Researcher: The target is a MIP18 family-like domain-containing protein from the Terrabacteria group: MLSVTRFLAPGTETAQLREELRSVIDPELGIDIVSLGLVYGVELNGRVAAVVMTTTTPACPLGEYLTDEVRRVLVESGAVDRVEVVITHAPAWSADMMSAETKQAFGW

The starting antibody Fv, numbered sequentially along each chain, is: VH: EVQLVQSGAEVKKPGSSVKVSCKASGGIFNNYAISWVRQAPGQGLEWMGGIIPILGIANYAQKFQGRVTITADESTSTAYMELSSLRSEDTAVYYCARRNILSDDLSLSWGQGTLVTVSS VL: NFMLTQPHSVSESPGKTVTISCTRSSGSIRYSFVYWYQQRPGSAPTTVIYRNSERPSGVPDRFSGSIDSSSNSASLTISGLKTEDEADYYCQSFDTSTRSYVFGGGTKLTVL

Predicted complex (target, then binder):
């Protein structure tokens, strides 16, 4: 589980992009996707961001909505021109993704 | 079996505050999201706010922003809702409700309700 | 922000089928889950549908929920109506712009 944050290579602009994603709200739980531990990784390659994230359950039309919101927020930040979002359930999300211990271990 | 038990009915004067408690029996308290919903006599349900205790994050309906505070105490498995600057239109039954955010069944479990009457 | 509009009341005979609508005024119904609650007089609400169409344990399969993107609405359908189904019914969804849950105005179901 500790290898999730190594899915993408981190950098200072990726930390800034992760903070931008705090404006993306899960429409079921009403909390931002970063606080919920749904954002597994963010990588910046030039003007393209790659985001690896999950949803609380696998078969959900909310995945498409969240993907669209992630793209919108990051492009509107001005740091990127395009965003590629990957939805994964490996690992599956659990409430541990919200714990301070997990966030500290993953650098989230 | 999980039960939510709320504090008893209260009669309050305009301008005062009320704090309603909601004690959960059973389950791991931090695995739940907790909402507060009120219902004025003869009216529909109105969401006031909620909290996810593991995150310590509370959200409030815009109508109540600045007057409502929602907190949770893990050690007692109790959530609280405090509404200040009470007015007569705040007379309502106040419900707590919770859902297990780890469960595939995300249905709400509701407390019995607490009548708060605001009168001079 | 958006509103959820329900009919004030519906009625139908025992054994028949009723559908209660819940129309979202702005933004897509599909981008937030719809929940349905039943409330009998003097009682706390109980959940009869979560996540658009799922039934909690103990809710009979004659209760069903659906959404329709073309009308931007959700529906609660109760088949095989029983007198015990007489209650108020509320839909609920989430408004991301205000970070708030929104309830419909409620529908009184009368079983005649």
């Amino acid at each position: 589980m500790l290898s999730v944050t190594r899915f993408l290579a981190p950098g200072t602009e990726t930390a800034q992009l992760r903070e931008e994603l705090r404006s993306v709200i899960d429409p079921e739980l009403g909390i931002d996707i970063v606080s919920l531990g749904l954002v597994y990784g963010v990588e910046l390659n030039g003007r393209v961001a790659a985001v690896v994230m999950t949803t609380t359950t696998p078969a959900c039309p909310l995945g498409e909505y969240l993907t669209d919101e992630v793209r919108r927020v990051l492009v509107e930040s001005g740091a990127v021109d395009r965003v590629e979002v990957v939805i994964t359930h490996a690992p599956a999300w659990s409430a541990d993704m919200m714990s301070a211990e997990t966030k500290q271990a993953f650098g989230w | 079996e999980v039960q939510l038990v709320q504090s008893g009915a209260e009669v309050k004067k305009p301008g005062s505050s009320v704090k309603v408690s909601c004690k959960a029996s059973g389950g791991i308290f931090n695995n739940y999201a907790i909402s507060w919903v009120r219902q004025a006599p003869g009216q529909g349900l109105e969401w006031m706010g909620g909290i996810i205790p593991i995150l310590g994050i509370a959200n409030y309906a815009q109508k109540f922003q600045g007057r409502v505070t929602i907190t949770a105490d893990e050690s007692t498995s109790t959530a609280y809702m405090e509404l200040s600057s009470l007015r007569s239109e705040d007379t309502a039954v106040y419900y707590c409700a919770r859902r297990n955010i780890l469960s595939d069944d995300l249905s709400l479990s509701w407390g019995q309700g607490t009548l708060v009457t605001v009168s001079s | 922000n958006f509103m959820l509009t329900q009919p004030h009341s519906v009625s139908e005979s025992p054994g028949k089928t009723v559908t209660i609508s819940c129309t979202r005024s702005s933004g897509s119904i599909r981008y937030s889950f719809v929940y349905w609650y039943q409330q009998r007089p003097g009682s706390a609400p109980t959940t009869v549908i979560y996540r658009n169409s799922e039934r909690p344990s103990g809710v009979p399969d004659r209760f069903s929920g659906s959404i329709d993107s073309s009308s931007n609405s959700a529906s609660l359908t109760i088949s095989g109506l029983k007198t015990e189904d007489e209650a108020d019914y509320y839909c609920q969804s989430f408004d991301t712009s205000t970070r708030s849950y929104v309830f419909g105005g409620g529908t009184k179901l009368t079983v005649l």

Modeller: All structures and effects on binding discussed here are computed predictions, not measurements.

Researcher: The first candidate is VH L55Y, in CDR-H2, where leucine rests against target I31, S35 and M98. What does tyrosine do?

Modeller: Predicted affinity falls, so the starting design remains the parent. Tyrosine keeps target I31 and S35 but loses M98, and VL R51 stops packing against target E28. The ring may be too bulky to sit as leucine does.

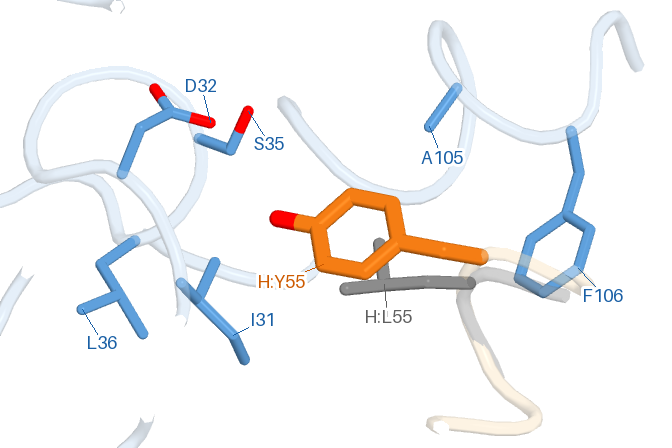
VH L55Y, with the old binder laid onto the new pose, shows the old side chain in gray, the new one in orange and target residues including I31, S35 and L36 in blue. Here and below, any dashes link polar atoms that lie close in one sampled model; only those that persist from model to model count as bonds in the text.

Researcher: In the same loop, VH N59 hydrogen-bonds to the backbone of target G30. How does N59V fare?

Modeller: It is predicted to be tolerated, and the parent stays. Valine cannot form that bond and only grazes target G30 and I31, while VL T96 loses its packing on target I25. The hydrogen bond appears dispensable.

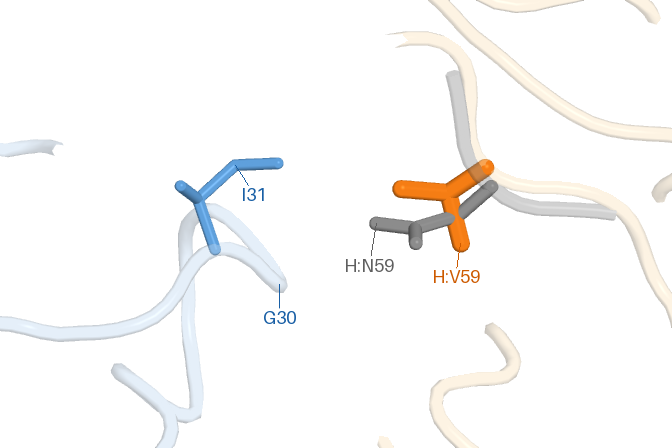
VH N59V is shown beside target G30 and I31.

Researcher: VL T96, in CDR-L3, lies against target I25 and P27 and hydrogen-bonds to Y65. What about T96F?

Modeller: That is expected to reduce affinity sharply, so threonine stays. The candidate cannot be placed reliably on the target, which leaves its contacts unknown. A plausible explanation is that a phenyl ring overfills a space suited to a small side chain.

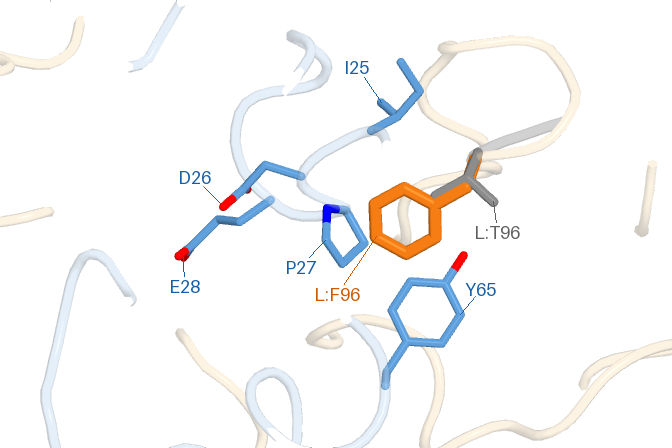
VL T96F is laid onto the parent's pose, with target I25, D26, P27, E28 and Y65.

Researcher: Nearby, VL R99 also leans on target I25. What happens with R99N?

Modeller: The edit is predicted to be severely damaging and is dropped. Again, no dependable bound arrangement emerges. Asparagine is much shorter and uncharged, so lost reach or lost charge could be responsible.

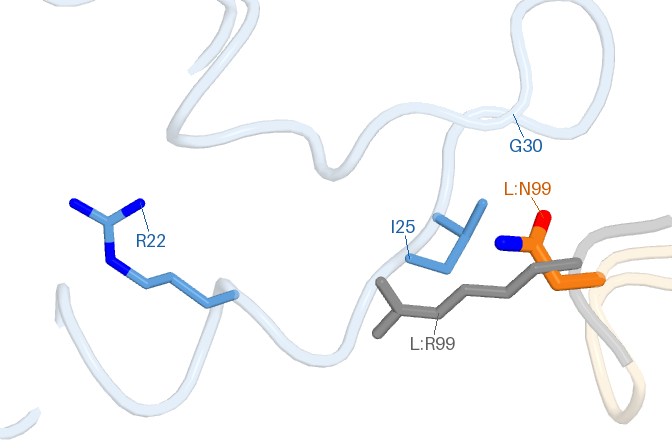
VL R99N appears with target R22, I25 and G30.

Researcher: In CDR-H3, VH L102 contacts target A95. What does L102V bring?

Modeller: Predicted affinity rises, and this candidate becomes the parent. Valine holds on to target A95 and adds W93. Being shorter but still hydrophobic, it may let the loop settle more comfortably against this surface.

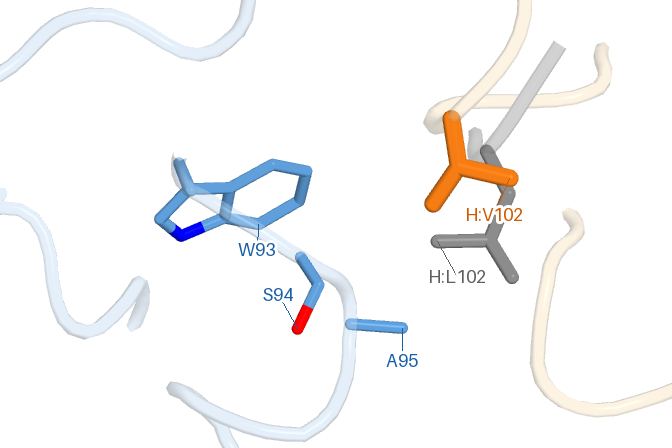
VH L102V is shown with target W93, S94 and A95.

Researcher: On that parent, take VL F94L. This CDR-L3 phenylalanine covers target I25, P27 and G30.

Modeller: Leucine is predicted to strengthen binding and is carried forward alongside VH V102. It touches target P27 and G30 but gives up I25, so the contacts alone do not explain the gain. Perhaps a smaller, more adaptable hydrophobic group fits this target loop better than a rigid ring.

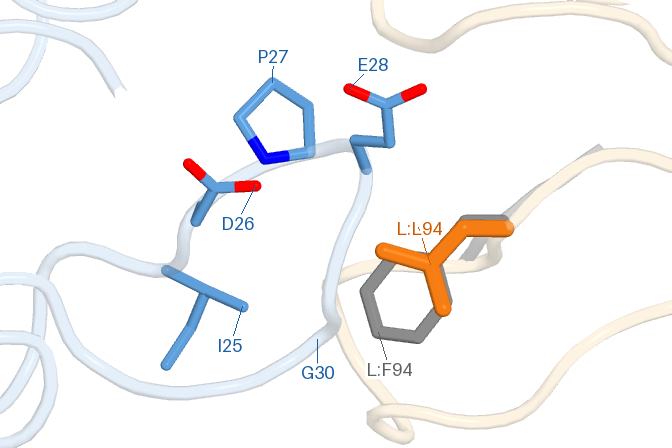
VL F94L appears beside target I25, D26, P27, E28 and G30.

Researcher: VH L106, in CDR-H3, only brushes target E28. What is the prediction for L106R?

Modeller: It is expected to enhance affinity, and it joins VH V102 and VL L94 in the parent. Arginine lies along target E28, forms a salt bridge with it and hydrogen-bonds to target T56. The likely reason is that its long, positively charged side chain engages polar partners that leucine cannot.

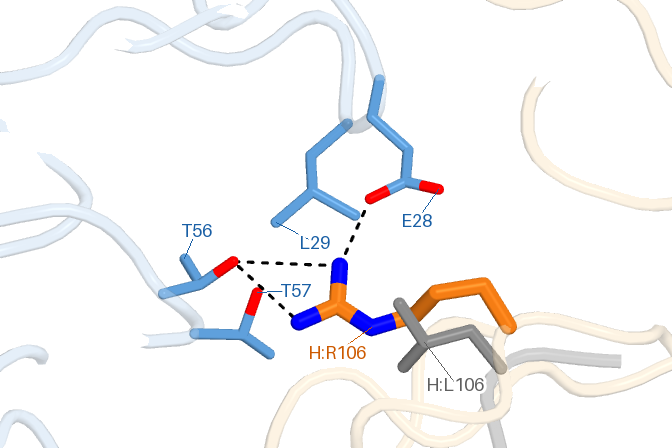
VH L106R is shown with target E28, L29, T56 and T57.

Researcher: In the same loop, VH D104 makes glancing contact with target T57. Does D104N matter?

Modeller: Predicted affinity is about level, so the parent keeps aspartate. Asparagine merely skims target T57 and P58, which suggests that the negative charge here neither helps nor hinders much.

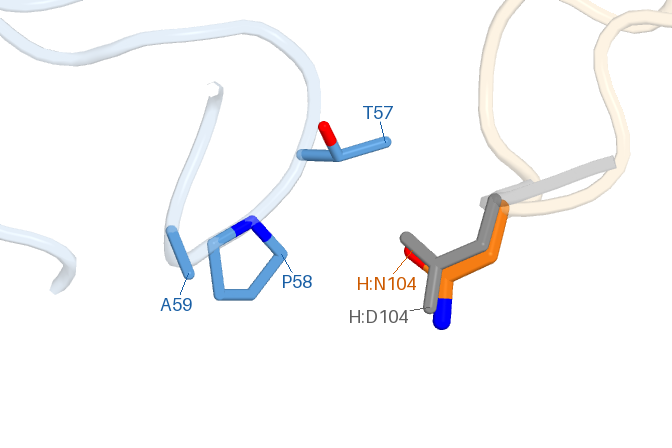
VH D104N appears near target T57, P58 and A59.

Researcher: Back at VL R99, where arginine rests on target I25, what does R99Y do?

Modeller: It is predicted to weaken binding and is not kept. Tyrosine still meets target I25. Elsewhere, VL S32 gains a hydrogen bond to the backbone of target P27, and VH I101 loses target M98. Since asparagine fares worse still, a large side chain may replace part of arginine's contribution, with charge or flexibility supplying the rest.

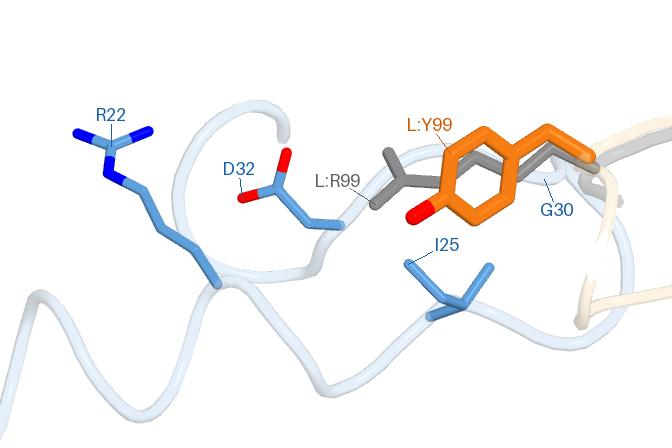
VL R99Y is shown with target R22, I25, G30 and D32.

Researcher: In the current parent, VH L55 touches target S35 and M98. How about L55N?

Modeller: Little change in affinity is expected, and leucine stays. Asparagine keeps target M98 and hydrogen-bonds to the backbone of S35. VH I54 picks up target A95, while VH I101 loses target M98. Taken with the tyrosine candidate, this suggests that modest size matters more here than hydrophobicity.

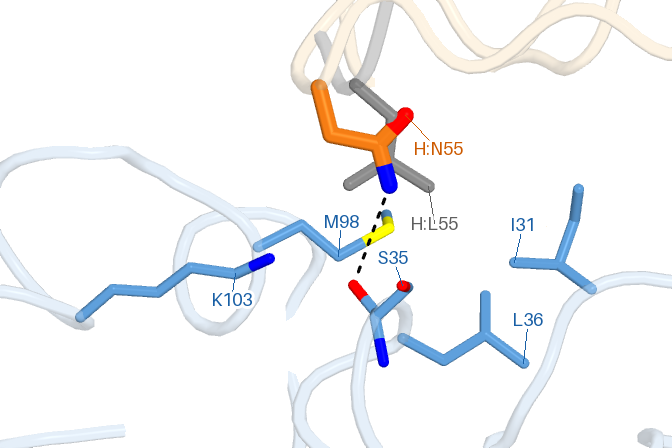
VH L55N appears among target I31, S35, L36, M98 and K103.

Researcher: VH V102 now makes only light contact with target T56, T57, W93 and A95. What follows from V102Y?

Modeller: Predicted affinity falls, so valine is retained. Tyrosine packs against target S94 and A95, and VL S32 gains a hydrogen bond to the backbone of target P27, neither of which explains the decline. With valine ahead of both leucine and tyrosine, the position seems to prefer a compact side chain.

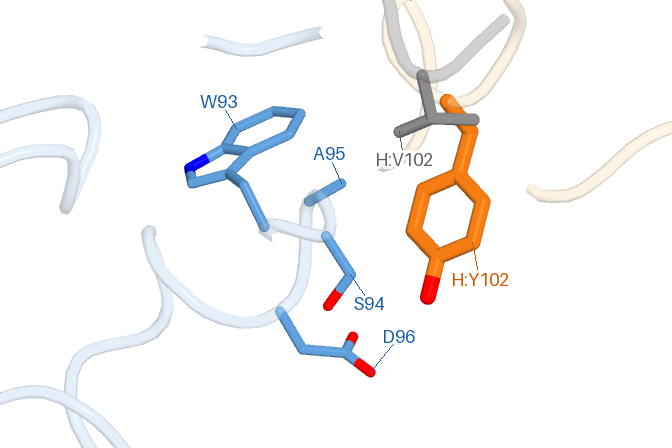
VH V102Y is shown with target W93, S94, A95 and D96.

Researcher: Its neighbour VH S103 just reaches target T57. What about S103N?

Modeller: The edit is predicted to be neutral and is not adopted. Asparagine has the same faint contact with target T57, so this exchange of small polar residues probably alters little at the interface.

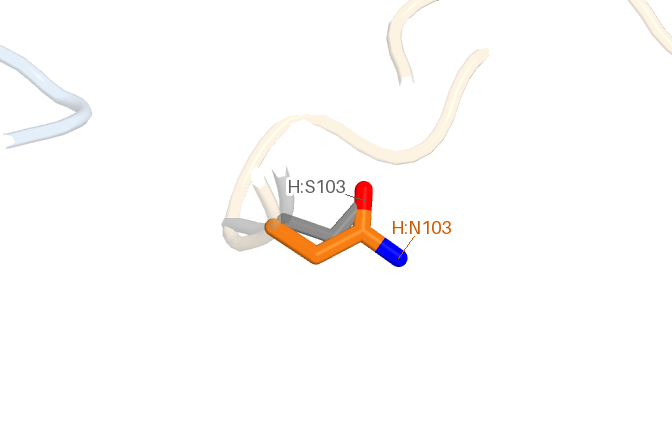
VH S103N is shown with no target residue near enough to draw.

Researcher: In CDR-L1, VL R30 grazes target L62. How does R30I compare?

Modeller: Predicted binding hardly moves, and the parent is unchanged. Isoleucine also only grazes target L62, apparently too far away to make use of its hydrophobic surface.

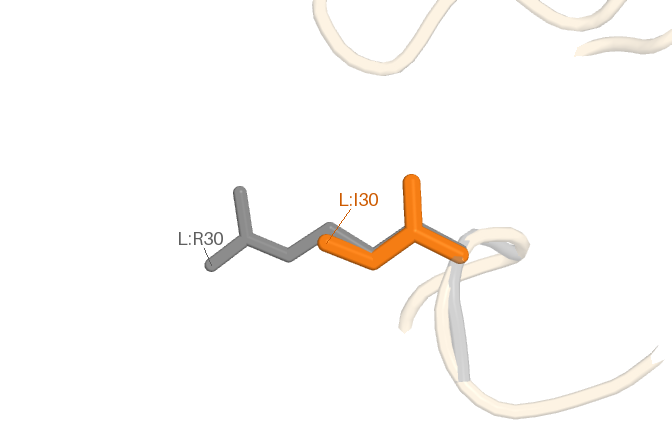
VL R30I appears with no target residue within drawing distance.

Researcher: VH I101, in CDR-H3, sits against target L29, W93 and M98. What does I101K do?

Modeller: Predicted affinity falls steeply, so isoleucine stays. Lysine touches the same residues, but VH R106 loses its packing and salt bridge with target E28 and its hydrogen bond to T56. New contacts, VH N31 against target A95 and a hydrogen bond from VL T96 to target Y65, do not compensate. Placing a charge in a hydrophobic patch is probably costly and may unsettle the loop.

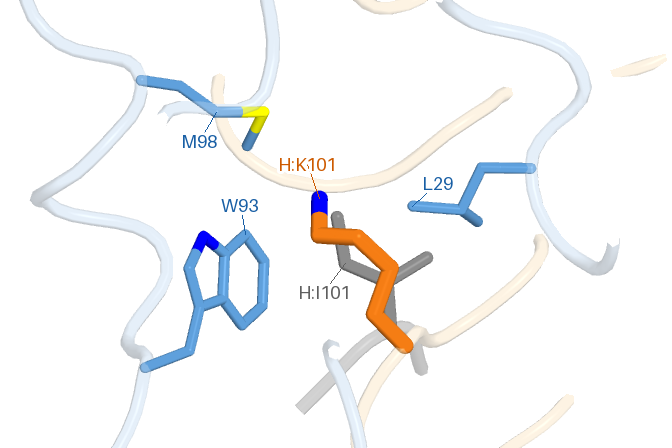
VH I101K is shown against target L29, W93 and M98.

Researcher: In CDR-H2, VH I57 rests on target I31. And I57H?

Modeller: Histidine is predicted to be tolerated, though it is not carried forward. It has no consistent contact with the target, while VH L55 loses target S35 and VH I101 loses target M98. The isoleucine's packing seems to contribute little.

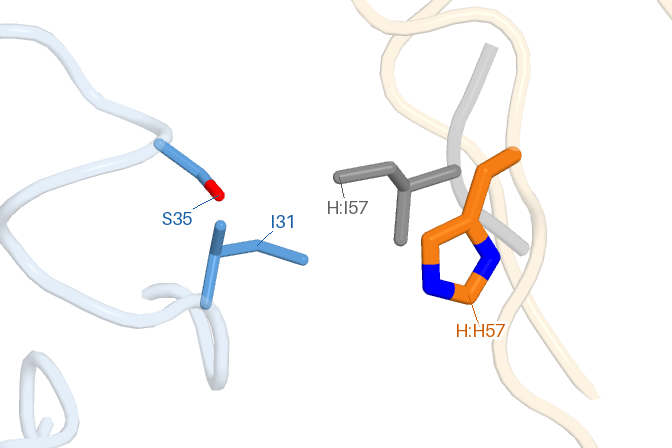
VH I57H appears with target I31 and S35.

Researcher: VH R106 packs and forms a salt bridge with target E28, and hydrogen-bonds to T56. What is expected of R106E?

Modeller: It is predicted to weaken binding greatly, and the parent keeps arginine. Glutamate still lies against target E28, bringing like charges together. Around it, VH R99 gains a hydrogen bond to the backbone of target E28, and VL R51 trades its hydrogen bond to target T57 for packing. VH I101 loses target W93, and VL Y35 stops packing on target E28. Alongside leucine and arginine, this points to charge as the deciding property.

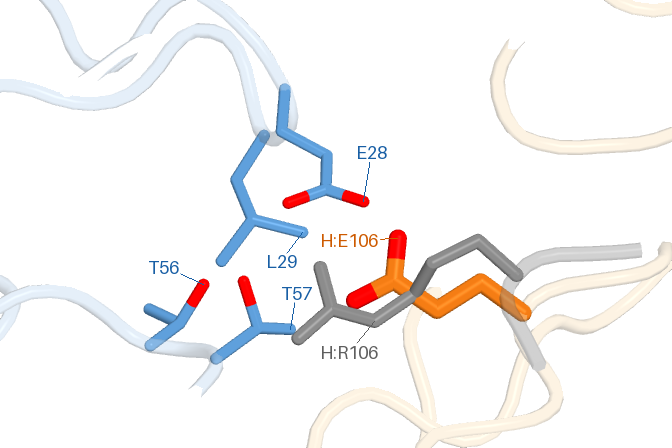
VH R106E is shown with target E28, L29, T56 and T57.

Researcher: VH I52, in CDR-H2, contacts target I31 and M98. Does I52L make a difference?

Modeller: Expected affinity is much the same, so isoleucine remains. Leucine keeps only target I31, while VH I54 loses target S99 and VH I101 loses target W93. Either branched hydrophobic residue seems adequate beside target I31.

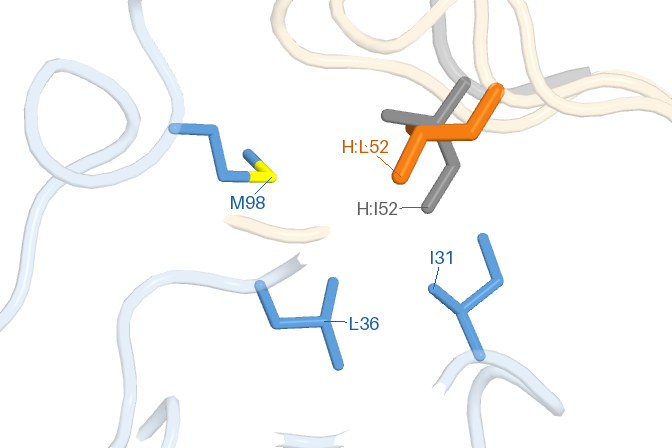
VH I52L appears beside target I31, L36 and M98.

Researcher: VL Y101, in CDR-L3, hydrogen-bonds to the backbone of target E28. What happens with Y101L?

Modeller: Predicted affinity holds roughly steady, and the parent stands. Leucine finds no lasting target contact, and VL R51 stops packing against target E28. This backbone hydrogen bond also looks expendable.

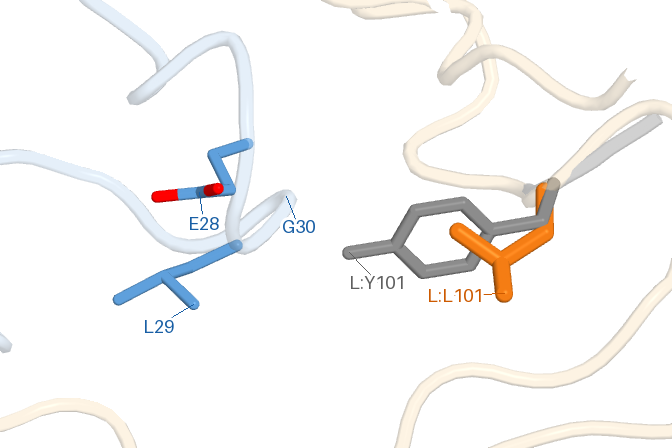
VL Y101L is shown with target E28, L29 and G30.

Researcher: Which design comes out best overall?

Modeller: The one carrying VH L102V, VH L106R and VL F94L, which is predicted to bind far more strongly than the start, with a confidently modelled interface: VH: EVQLVQSGAEVKKPGSSVKVSCKASGGIFNNYAISWVRQAPGQGLEWMGGIIPILGIANYAQKFQGRVTITADESTSTAYMELSSLRSEDTAVYYCARRNIVSDDRSLSWGQGTLVTVSS VL: NFMLTQPHSVSESPGKTVTISCTRSSGSIRYSFVYWYQQRPGSAPTTVIYRNSERPSGVPDRFSGSIDSSSNSASLTISGLKTEDEADYYCQSLDTSTRSYVFGGGTKLTVL

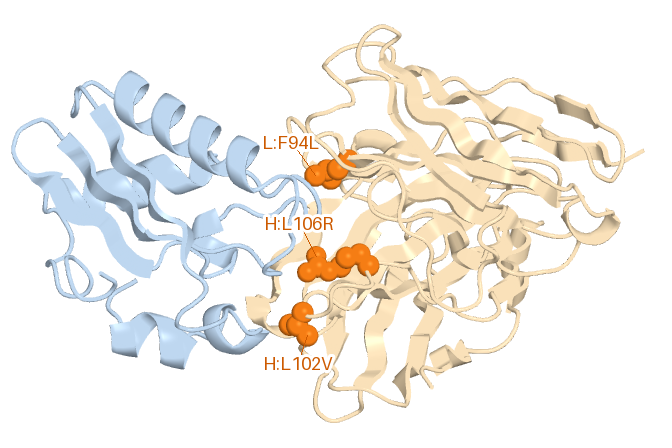
The whole final complex shows the target in pale blue and the binder in pale orange, with side chains that differ from the start as orange spheres.

Researcher: What does this target want from a binder?

Modeller: The predictions favor positive charge around target E28, supplied by VH R106 and VL R51, with a hydrogen bond from VL Y35. Against target L29, W93 and M98, they favor a hydrophobic residue such as VH I101, with compact VH V102 beside it. Along target I25, P27 and G30, they prefer medium-sized, hydrophobic VL L94, small VL T96 and long, positively charged VL R99.

The CDR-H2 contacts appear more forgiving, as do VL Y101 and the peripheral VH S103, VH D104 and VL R30. What the predictions advise against is negative charge at VH 106, lysine at VH 101, asparagine or tyrosine at VL 99, and bulky aromatic rings at VH 55, VH 102, VL 94 and especially VL 96.